Designing an antibody Fv against the small subunit of 3-isopropylmalate dehydratase

The target is the small subunit of 3-isopropylmalate dehydratase from Alteromonadaceae.

Target sequence: MINNTNPFLFTSRVYPLDQANVDTDQIIPKQFMAGISKKGLGSNLFFNWRYHNGDYDSPNVDFVINDKARQGSHILIARENFGCGSSREHAQWSLTDFGIRCIIATTFADIFYQNCIYNQILPITLDEDKVQELFELSRSPKFELTINLIECCIAAHGSSFYSNFNIDPANRHILLNNLDSISLTEAFENDILHFEMSNFK

Starting VH and VL, each numbered sequentially: VH: EVQLQQFGAELVKPGASVKISCKASGYTIFIKSIDWVKQSHGKSLEWIGDINLDNGYAVYNQKFKGKATLTVDKSSSTAYMELRSLTSEDTAIYYCARDLVFDADHWGQGTSVTVSS VL: DIVMTQSPSSLSVSAGEKVTMSCKSSQSLSAGKKGYNFLAWYQQKPGQPPKLLISGGSTRQSGVPDRFTGSGSGTDFTLTISSVQAEDLAVYYCQNDLSAPFTFGAGTKLELK

Structure prediction before any mutation:
């Protein structure tokens, strides 16, 4: 089945989170893991970094997720060992609900990586020099990346960044085939929000 | 092929407001933001701000906060800019452009706003 | 705000001549070891919207003739036209695309003499 309209062929601005060892408690604090629903977890993504003193009315304007110029970005960039700590899928659920579809890092915690695959988040491992280049380019909030899971490559619009990436064929197949027919057509025409929330359960 | 459609002219009185539009057509799923640029006669270009077409979030040049308001109608792929409390200094051509710099391969034809007493 | 200063304000040249125009920024527009430059060049002909010529300081856009060359780094950038044609008569603007506000220079007007 060949369908070039899957959600992993897209262009987006980025959230450069210049941190190593971002653990799952940083991604989503444990107090939100007793939740009844996956819906609404996105407002709690990075809660302790995102809000001063746990107060939703006191956003930390220096935290990259709160950067208005980058709002609506689907790509997160981080340093090594992203997603260390707990194996609970609430981290992926909060990322998905917030709108993240792709995470680029130098390394990932193994269980976190696999949970991304099962939750339709593309985890891309790049060499340290390539990740550093992305942090430098993304100093401009208008910097964009095109993700292409079919060709396993990343390219920057209007600049000279290009990189291939490796992904296990079984994991690539899981990501590409979860949306390989009617769902991809619907995603392009009507129910993007329903698709993002309803189809990842 | 992406196109940005603007209407050509607005004649308005001082103190009034005007709302100008920029309709995107073509491969609109790949249009992420619209930038707005002012060009006064005999002067350079000024970046006003941009707006994300998917979620309506706008970023403004501080100089234009309070003067310009950017909005979007996602169902029609149309971005809007409202200019309020108009003065003669607001007389200019106002361009929309797709993602200036990294993807600024398309500009609208511009809307001429003339403020005349 | 990053201030963009263009010089000269105008140039008058004969067809076939080489021209060079300058754009200077108040802050470095260069990033990293690879030297990506957050600087764009635009051409604006009378009665038309601007047209992007050069992105990244030196990357020519599709359809832009080879005679247009962007160069420079840091705070000093140059647009060169190796052999001016009649259709090149325009105002040329540089723009900061590193940080908002994404400011433009005042322009260099190219005239045929």
């Amino acid at each position: 089945m060949i369908n070039n309209t899957n959600p992993f062929l897209f262009t987006s601005r980025v959230y450069p989170l210049d941190q190593a060892n971002v653990d799952t408690d940083q991604i989503i604090p444990k107090q939100f893991m007793a939740g009844i629903s996956k819906k609404g977890l996105g407002s709690n993504l990075f809660f302790n970094w995102r809000y001063h003193n746990g107060d939703y009315d006191s956003p930390n304007v220096d935290f990259v997720i709160n950067d208005k110029a980058r709002q609506g970005s689907h790509i997160l960039i981080a340093r090594e060992n992203f997603g260390c700590g707990s194996s609970r899928e609430h981290a992926q659920w909060s990322l998905t609900d917030f709108g993240i579809r792709c995470i680029i890092a130098t390394t990932f915690a193994d269980i976190f990586y696999q949970n991304c695959i099962y939750n339709q988040i593309l985890p891309i491992t790049l060499d340290e020099d390539k990740v550093q280049e992305l942090f430098e380019l993304s100093r401009s909030p208008k910097f964009e990346l095109t993700i292409n899971l079919i060709e396993c490559c990343i390219a920057a619009h209007g600049s000279s960044f290009y990189s291939n990436f490796n992904i296990d064929p079984a994991n690539r197949h899981i990501l590409l085939n979860n949306l390989d027919s009617i769902s991809l057509t619907e995603a392009f025409e009507n129910d993007i929000l329903h698709f993002e929330m309803s189809n990842f359960k | 092929e992406v196109q940005l459609q603007q209407f050509g002219a607005e004649l308005v009185k001082p103190g009034a407001s005007v709302k100008i539009s920029c309709k995107a057509s073509g491969y609109t799923i790949f249009i992420k933001s619209i930038d707005w640029v002012k060009q006064s006669h005999g002067k350079s270009l000024e970046w006003i701000g941009d707006i994300n077409l998917d979620n309506g979030y706008a970023v403004y040049n501080q100089k234009f906060k309070g003067k310009a308001t950017l909005t979007v109608d996602k169902s029609s792929s149309t971005a809007y800019m409202e200019l309020r409390s108009l003065t003669s200094e607001d007389t200019a051509i106002y361009y929309c452009a797709r993602d200036l710099v990294f993807d600024a391969d398309h500009w609208g034809q511009g809307t001429s706003v003339t403020v005349s007493s | 705000d990053i201030v963009m200063t263009q010089s000269p304000s105008s140039l008058s040249v004969s067809a076939g001549e080489k021209v060079t125009m300058s754009c200077k920024s108040s802050q470095s527009l260069s990033a990293g070891k690879k030297g990506y430059n957050f600087l764009a060049w635009y051409q604006q002909k009378p009665g038309q919207p601007p047209k992007l010529l050069i992105s990244g300081g030196s990357t020519r856009q599709s359809g832009v003739p080879d005679r247009f060359t962007g160069s420079g780094s840091g705070t000093d950038f140059t647009l060169t036209i190796s052999s001016v044609q009649a259709e090149d008569l325009a105002v040329y603007y540089c723009q900061n695309d590193l940080s908002a506000p994404f400011t433009f220079g005042a322009g260099t007007k190219l005239e045929l003499k």

All structures and binding effects here are computational predictions, with no experimental measurements behind them.

The first design combines VL S30P and Y36G in CDR-L1, and predicted binding is much weaker. In the parent sequence, VL S30 grazes target R139 and VL Y36 lies against target L137. The mutant has no reliable pose from which to read contacts. Proline restricts a backbone and glycine loosens it, so either might disturb the loop.

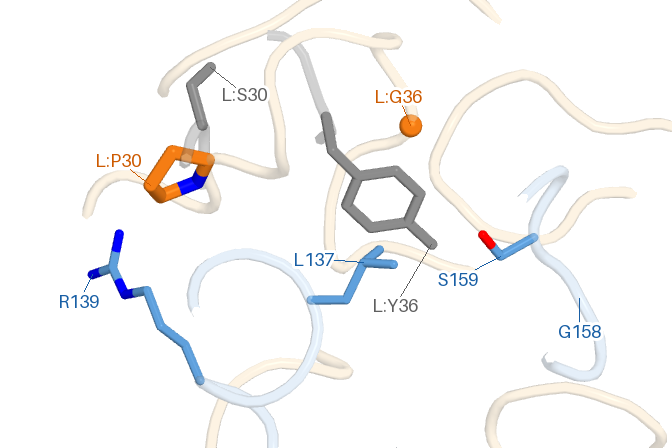
VL Y36G and S30P with target L137, R139, G158 and S159; old side chains are gray, new ones orange and target residues blue. These views use one predicted model apiece and draw its polar contacts as dashes; the discussion ignores those that don't recur across predictions.

VH K32Y in CDR-H1, together with VH Y57F in CDR-H2, is predicted to be beneficial. Where VH K32 rests on target T11, the tyrosine packs against and hydrogen bonds to target H157. VH F57 keeps the contact with target Q71 and adds G72. The pose shifts, bringing CDR-H3 against target H157 too. Broader aromatic packing may help, although the two effects cannot be separated. Both mutations enter the parent sequence.

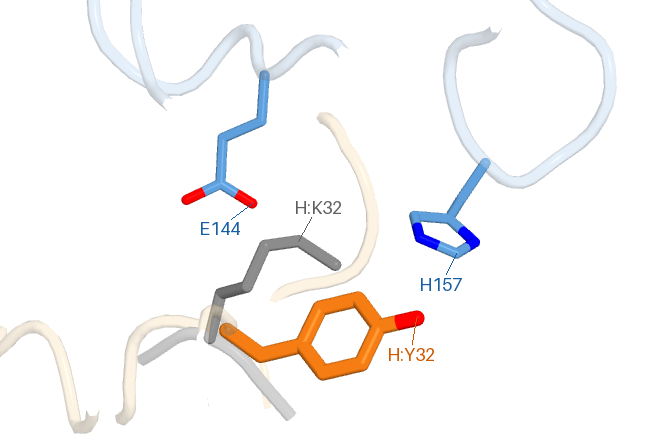
VH K32Y with target E144 and H157, the old binder overlaid on the new pose.

With VL D97E in CDR-L3, computed binding goes up. Both residues make a backbone hydrogen bond with target S140, but only aspartate forms a salt bridge with target K142, so the local contacts do not explain the gain. It may arise in CDR-H1, which picks up contacts with target M1, N3 and S12. VL E97 is carried forward.

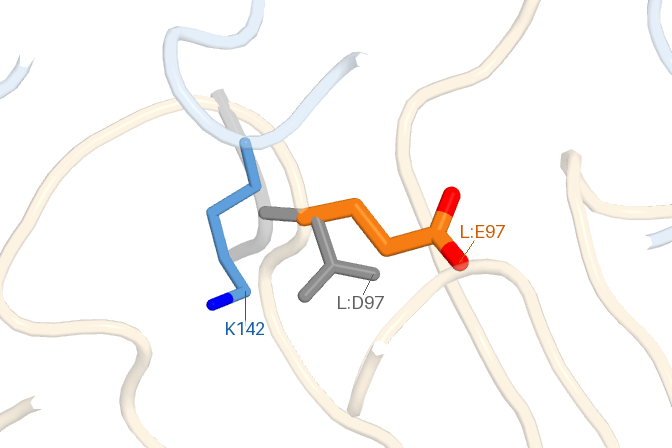
VL D97E with target K142.

The pairing of VH S33Q in CDR-H1 and VL F102W in CDR-L3 is predicted to be neutral. VH position 33 trades a hydrogen bond to target R13 for simple packing, while the larger VL ring covers target P141 as well as K142. These changes may offset each other, or both may be minor. The parent sequence stays.

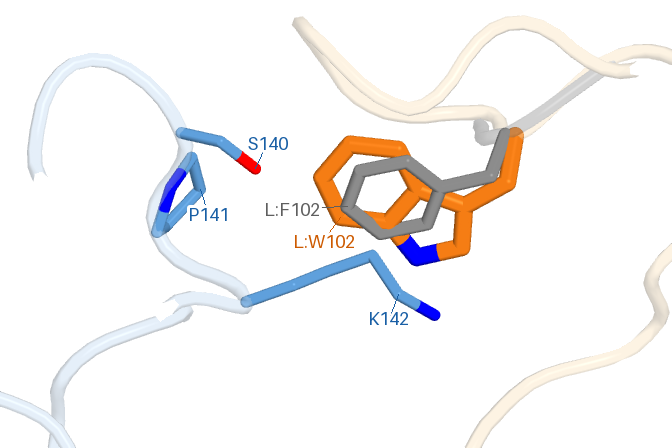
VL F102W with target S140, P141 and K142.

A design carrying VH F30N in CDR-H1 and VL K33R in CDR-L1 is expected to be a weaker binder. VH F30 packs against target T146, whereas asparagine only brushes T11, and nearby contacts with the target's N-terminus disappear. VL R33 retains the backbone hydrogen bond with target E136 and adds a salt bridge to D129. Lost aromatic packing plausibly outweighs that new charge pair. Neither mutation is kept.

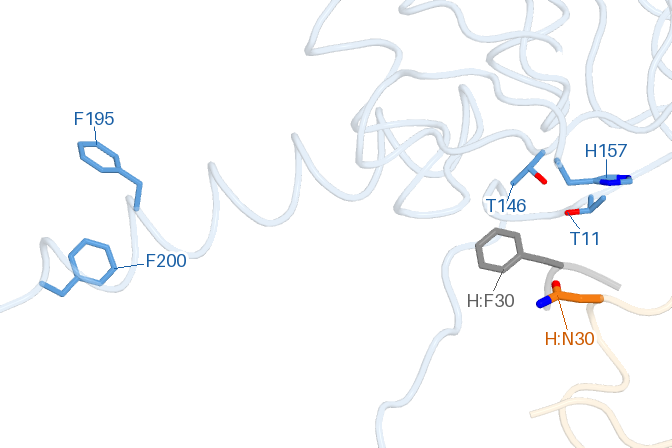
VH F30N with target T11, T146, H157, F195 and F200.

VH D99M, in CDR-H3, makes predicted binding stronger. The aspartate sits close to target E144, where like charges repel. Methionine is uncharged and makes a backbone hydrogen bond with target K142, while the next three VH residues gain packing on target E144, F143 and L137. Removing the repulsion probably lets the loop settle against the target. This becomes the parent sequence.

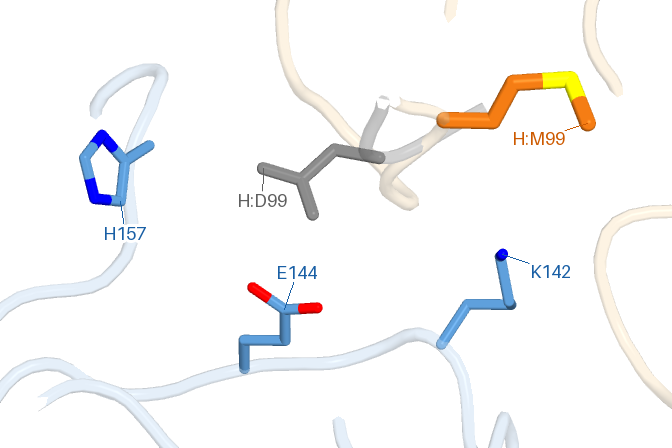
VH D99M with target K142, E144 and H157.

Computed binding holds steady with VL Y36R. Tyrosine hydrogen bonds to target E133 and lies against E136 and L137; arginine forms a salt bridge with E133 and still covers L137. A positive charge suits this acidic helix, but an exposed salt bridge competes with water and may be worth no more than what it replaces. Tyrosine stays.

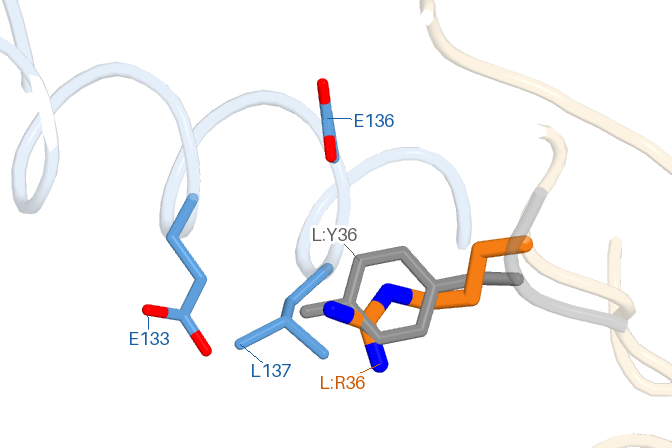
VL Y36R with target E133, E136 and L137.

Combining VL Y36R with the reversion VL E97D is also predicted to be neutral, and the parent sequence is retained. Arginine now pairs with both target E133 and E136, and VL D97 preserves the backbone hydrogen bond with target S140. Glutamate's earlier advantage over aspartate therefore seems to depend on the surrounding sequence.

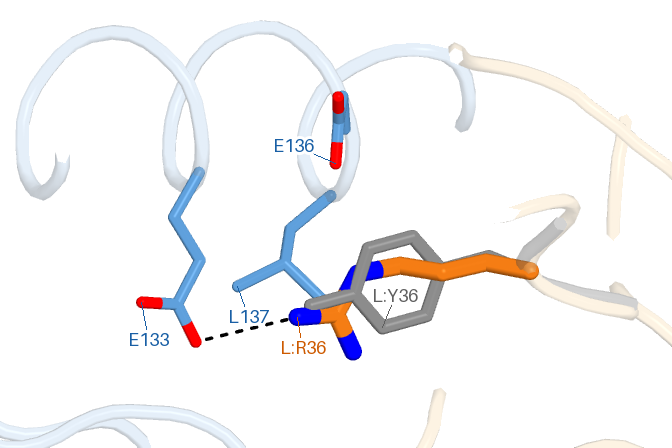
VL Y36R with target E133, E136 and L137.

VL L98M in CDR-L3 leaves predicted binding about the same and is not adopted. Leucine and methionine both lie against target R139, as expected when one nonpolar side chain replaces another of similar size.

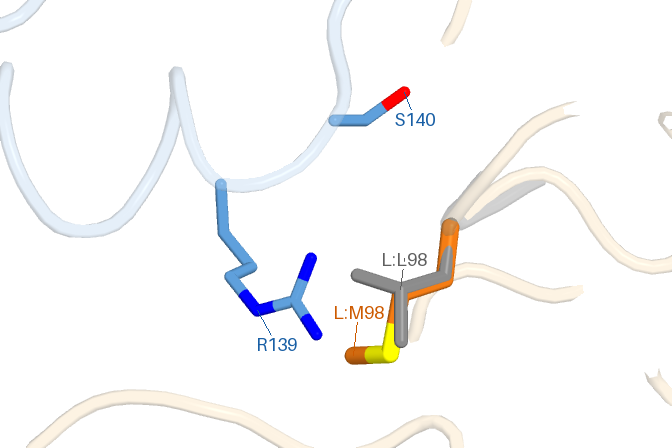
VL L98M with target R139 and S140.

For VH R98H in CDR-H3 with VL F102Y, the predicted effect is neutral. Both VH residues only skim target E144. The VL tyrosine stays on target K142 but loses P141, and its hydroxyl finds no partner on the target. Any ring covering the lysine's hydrocarbon stem may suffice. The parent sequence is unchanged.

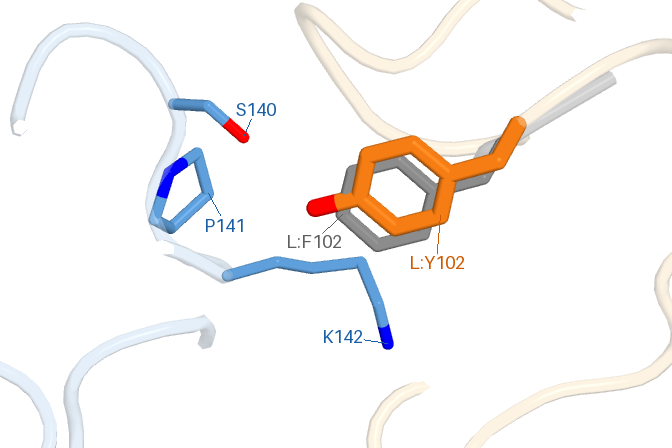
VL F102Y with target S140, P141 and K142.

Computed binding goes up with VH N55Q in CDR-H2 and VH L100V in CDR-H3. VH N55 scarcely reaches target G72, but glutamine, one methylene longer, packs against it and hydrogen bonds to its backbone and to target H74. VH V100 rests on target E144 as leucine does. Elsewhere, VH D54 gains a hydrogen bond to target H74, VH I29 a backbone hydrogen bond with T11, and VH R98 a salt bridge with E144. The added polar contacts offer a likely explanation, though neither mutation is tested alone. Both join the parent sequence.

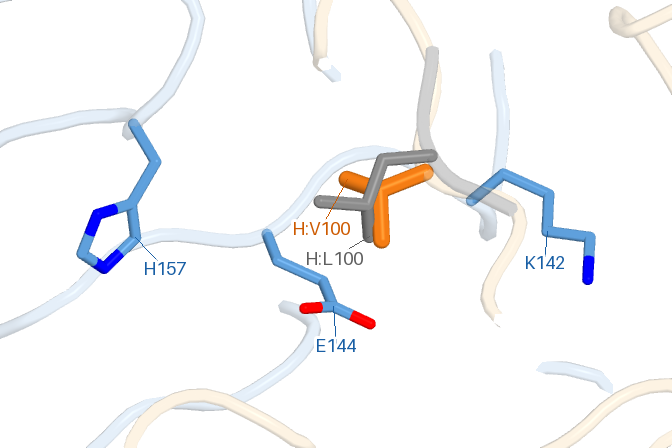
VH L100V with target K142, E144 and H157.

VH I29G with VH F30Y, in CDR-H1, is predicted to be neutral and is set aside. Glycine gives up isoleucine's packing on target L9 and the backbone hydrogen bond with T11, which suggests these are dispensable. Tyrosine lies against target H157 just as phenylalanine now does.

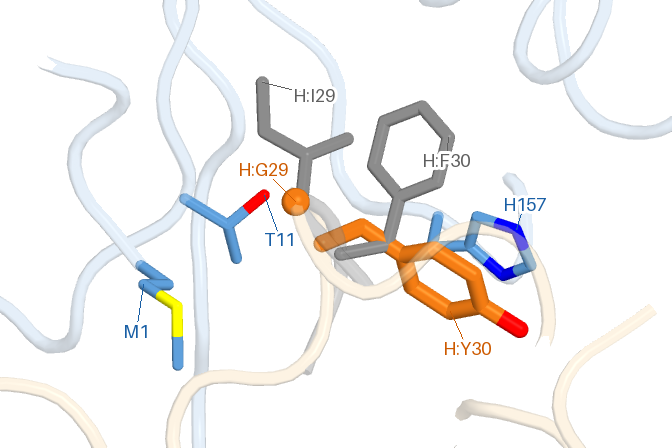
VH F30Y and I29G with target M1, T11 and H157, the old binder overlaid on the new pose.

VL E97N is predicted to be strongly deleterious and is dropped. Asparagine keeps the backbone hydrogen bond with target S140 and even adds a hydrogen bond to K142, but the pose shifts and CDR-H1 loses contacts with target T11 and H157. Since aspartate and glutamate both fare well, negative charge near target K142 probably helps hold the orientation, even without a direct salt bridge.

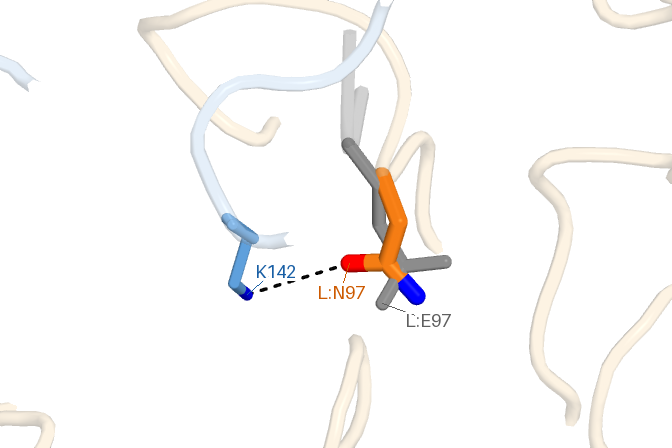
VL E97N with target K142.

Predicted binding is weaker with VH Y32P and VH F57G. In this parent sequence, VH Y32 spans target T11, S12, R13 and E144 and hydrogen bonds to the G72 backbone; proline makes no lasting contact. Glycine gives up the packing of VH F57 on target Q71 and G72, and the pose moves. Losing two rings is the likely cost, though backbone effects could contribute. Both aromatics stay.

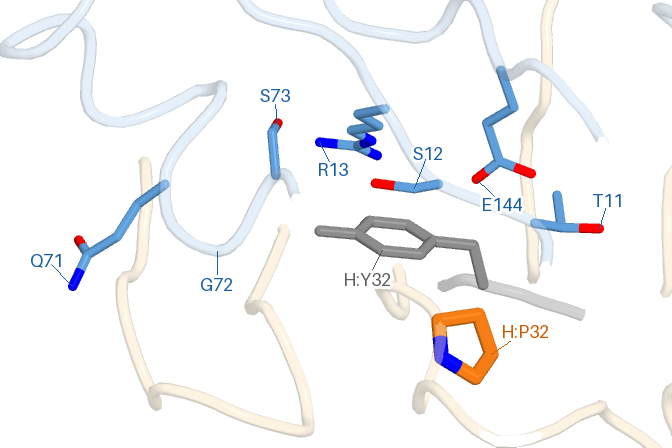
VH Y32P with target T11, S12, R13, Q71, G72, S73 and E144.

Computed binding barely changes with VH D103E in CDR-H3. Both acids pack against target H157 and G158, and the hydrogen bond moves from the backbone of G158 to that of H157. This loop apparently accepts either length, and aspartate is retained.

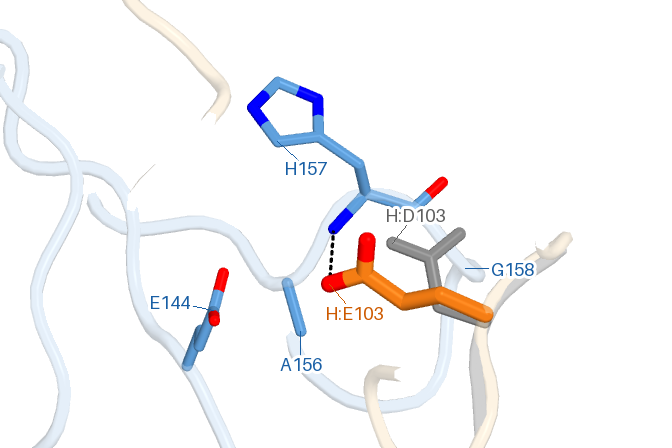
VH D103E with target E144, A156, H157 and G158.

VL Y36N is expected to bind about as well as the parent sequence, which stays. Asparagine loses the hydrogen bond to target E133 and only grazes E136 and L137. The ring thus seems optional, and lost packing alone is unlikely to explain the first design's large predicted drop.

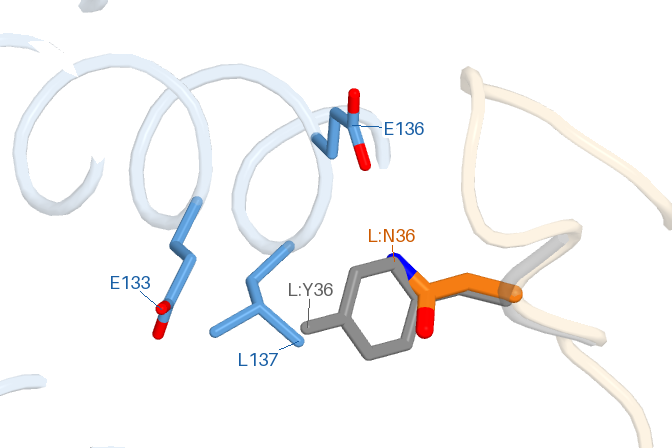
VL Y36N with target E133, E136 and L137.

VL L98S is predicted to be neutral and is not kept. Serine gives up close packing on target R139, while VL S30 gains a backbone hydrogen bond with that residue. Tolerance of both methionine and serine suggests that this side chain contributes little.

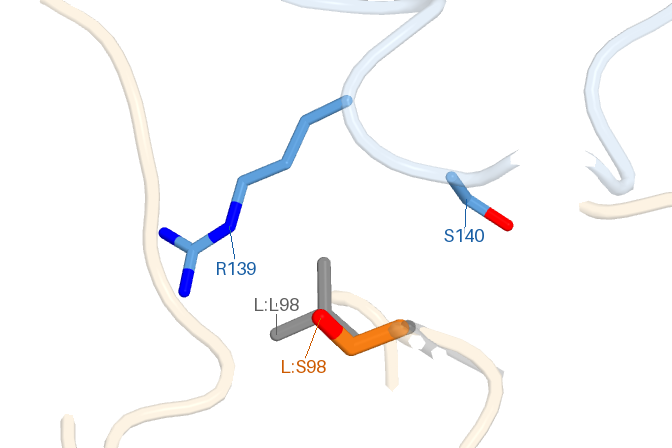
VL L98S with target R139 and S140.

The best design overall carries VH K32Y, N55Q, Y57F, D99M and L100V with VL D97E. It has a confidently modelled interface and is expected to be a much stronger binder than the starting Fv.

Final VH and VL: VH: EVQLQQFGAELVKPGASVKISCKASGYTIFIYSIDWVKQSHGKSLEWIGDINLDQGFAVYNQKFKGKATLTVDKSSSTAYMELRSLTSEDTAIYYCARMVVFDADHWGQGTSVTVSS VL: DIVMTQSPSSLSVSAGEKVTMSCKSSQSLSAGKKGYNFLAWYQQKPGQPPKLLISGGSTRQSGVPDRFTGSGSGTDFTLTISSVQAEDLAVYYCQNELSAPFTFGAGTKLELK

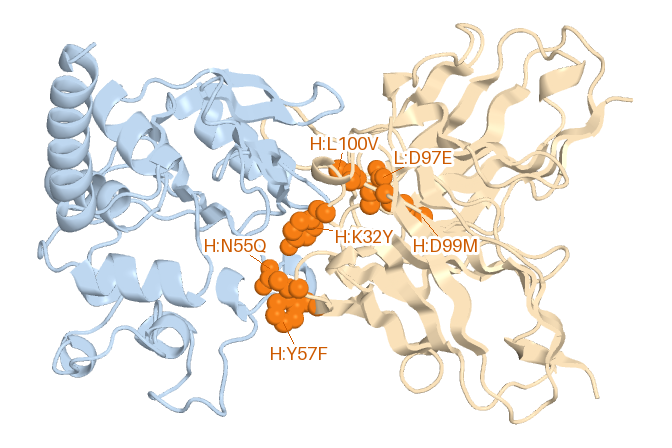
The final complex, with the target pale blue, the binder pale orange and side chains that differ from the start as orange spheres.

The predictions favor a binder that matches the charges around target K142 and E144. That means an acid at VL 97 and an uncharged residue such as methionine at VH 99. VH D35 and D50 pair with target K142, and D50 also with R13, although neither is varied here. On the evidence of paired mutations, the predictions also favor aromatics at VH 30, 32 and 57, covering target H157, T11 to R13, and Q71 and G72, and glutamine at VH 55 to reach target G72 and H74, alongside valine at VH 100.

VL 36 and 98 accept varied side chains, VL 102 appears to accept different rings, and VH 103 takes either acid. Extra salt bridges to the helix bearing target E133 and E136 bring no predicted gain. The changes to avoid are an acid at VH 99, loss of the charge at VL 97, and the proline and glycine pairs at VH 32 and 57 or VL 30 and 36.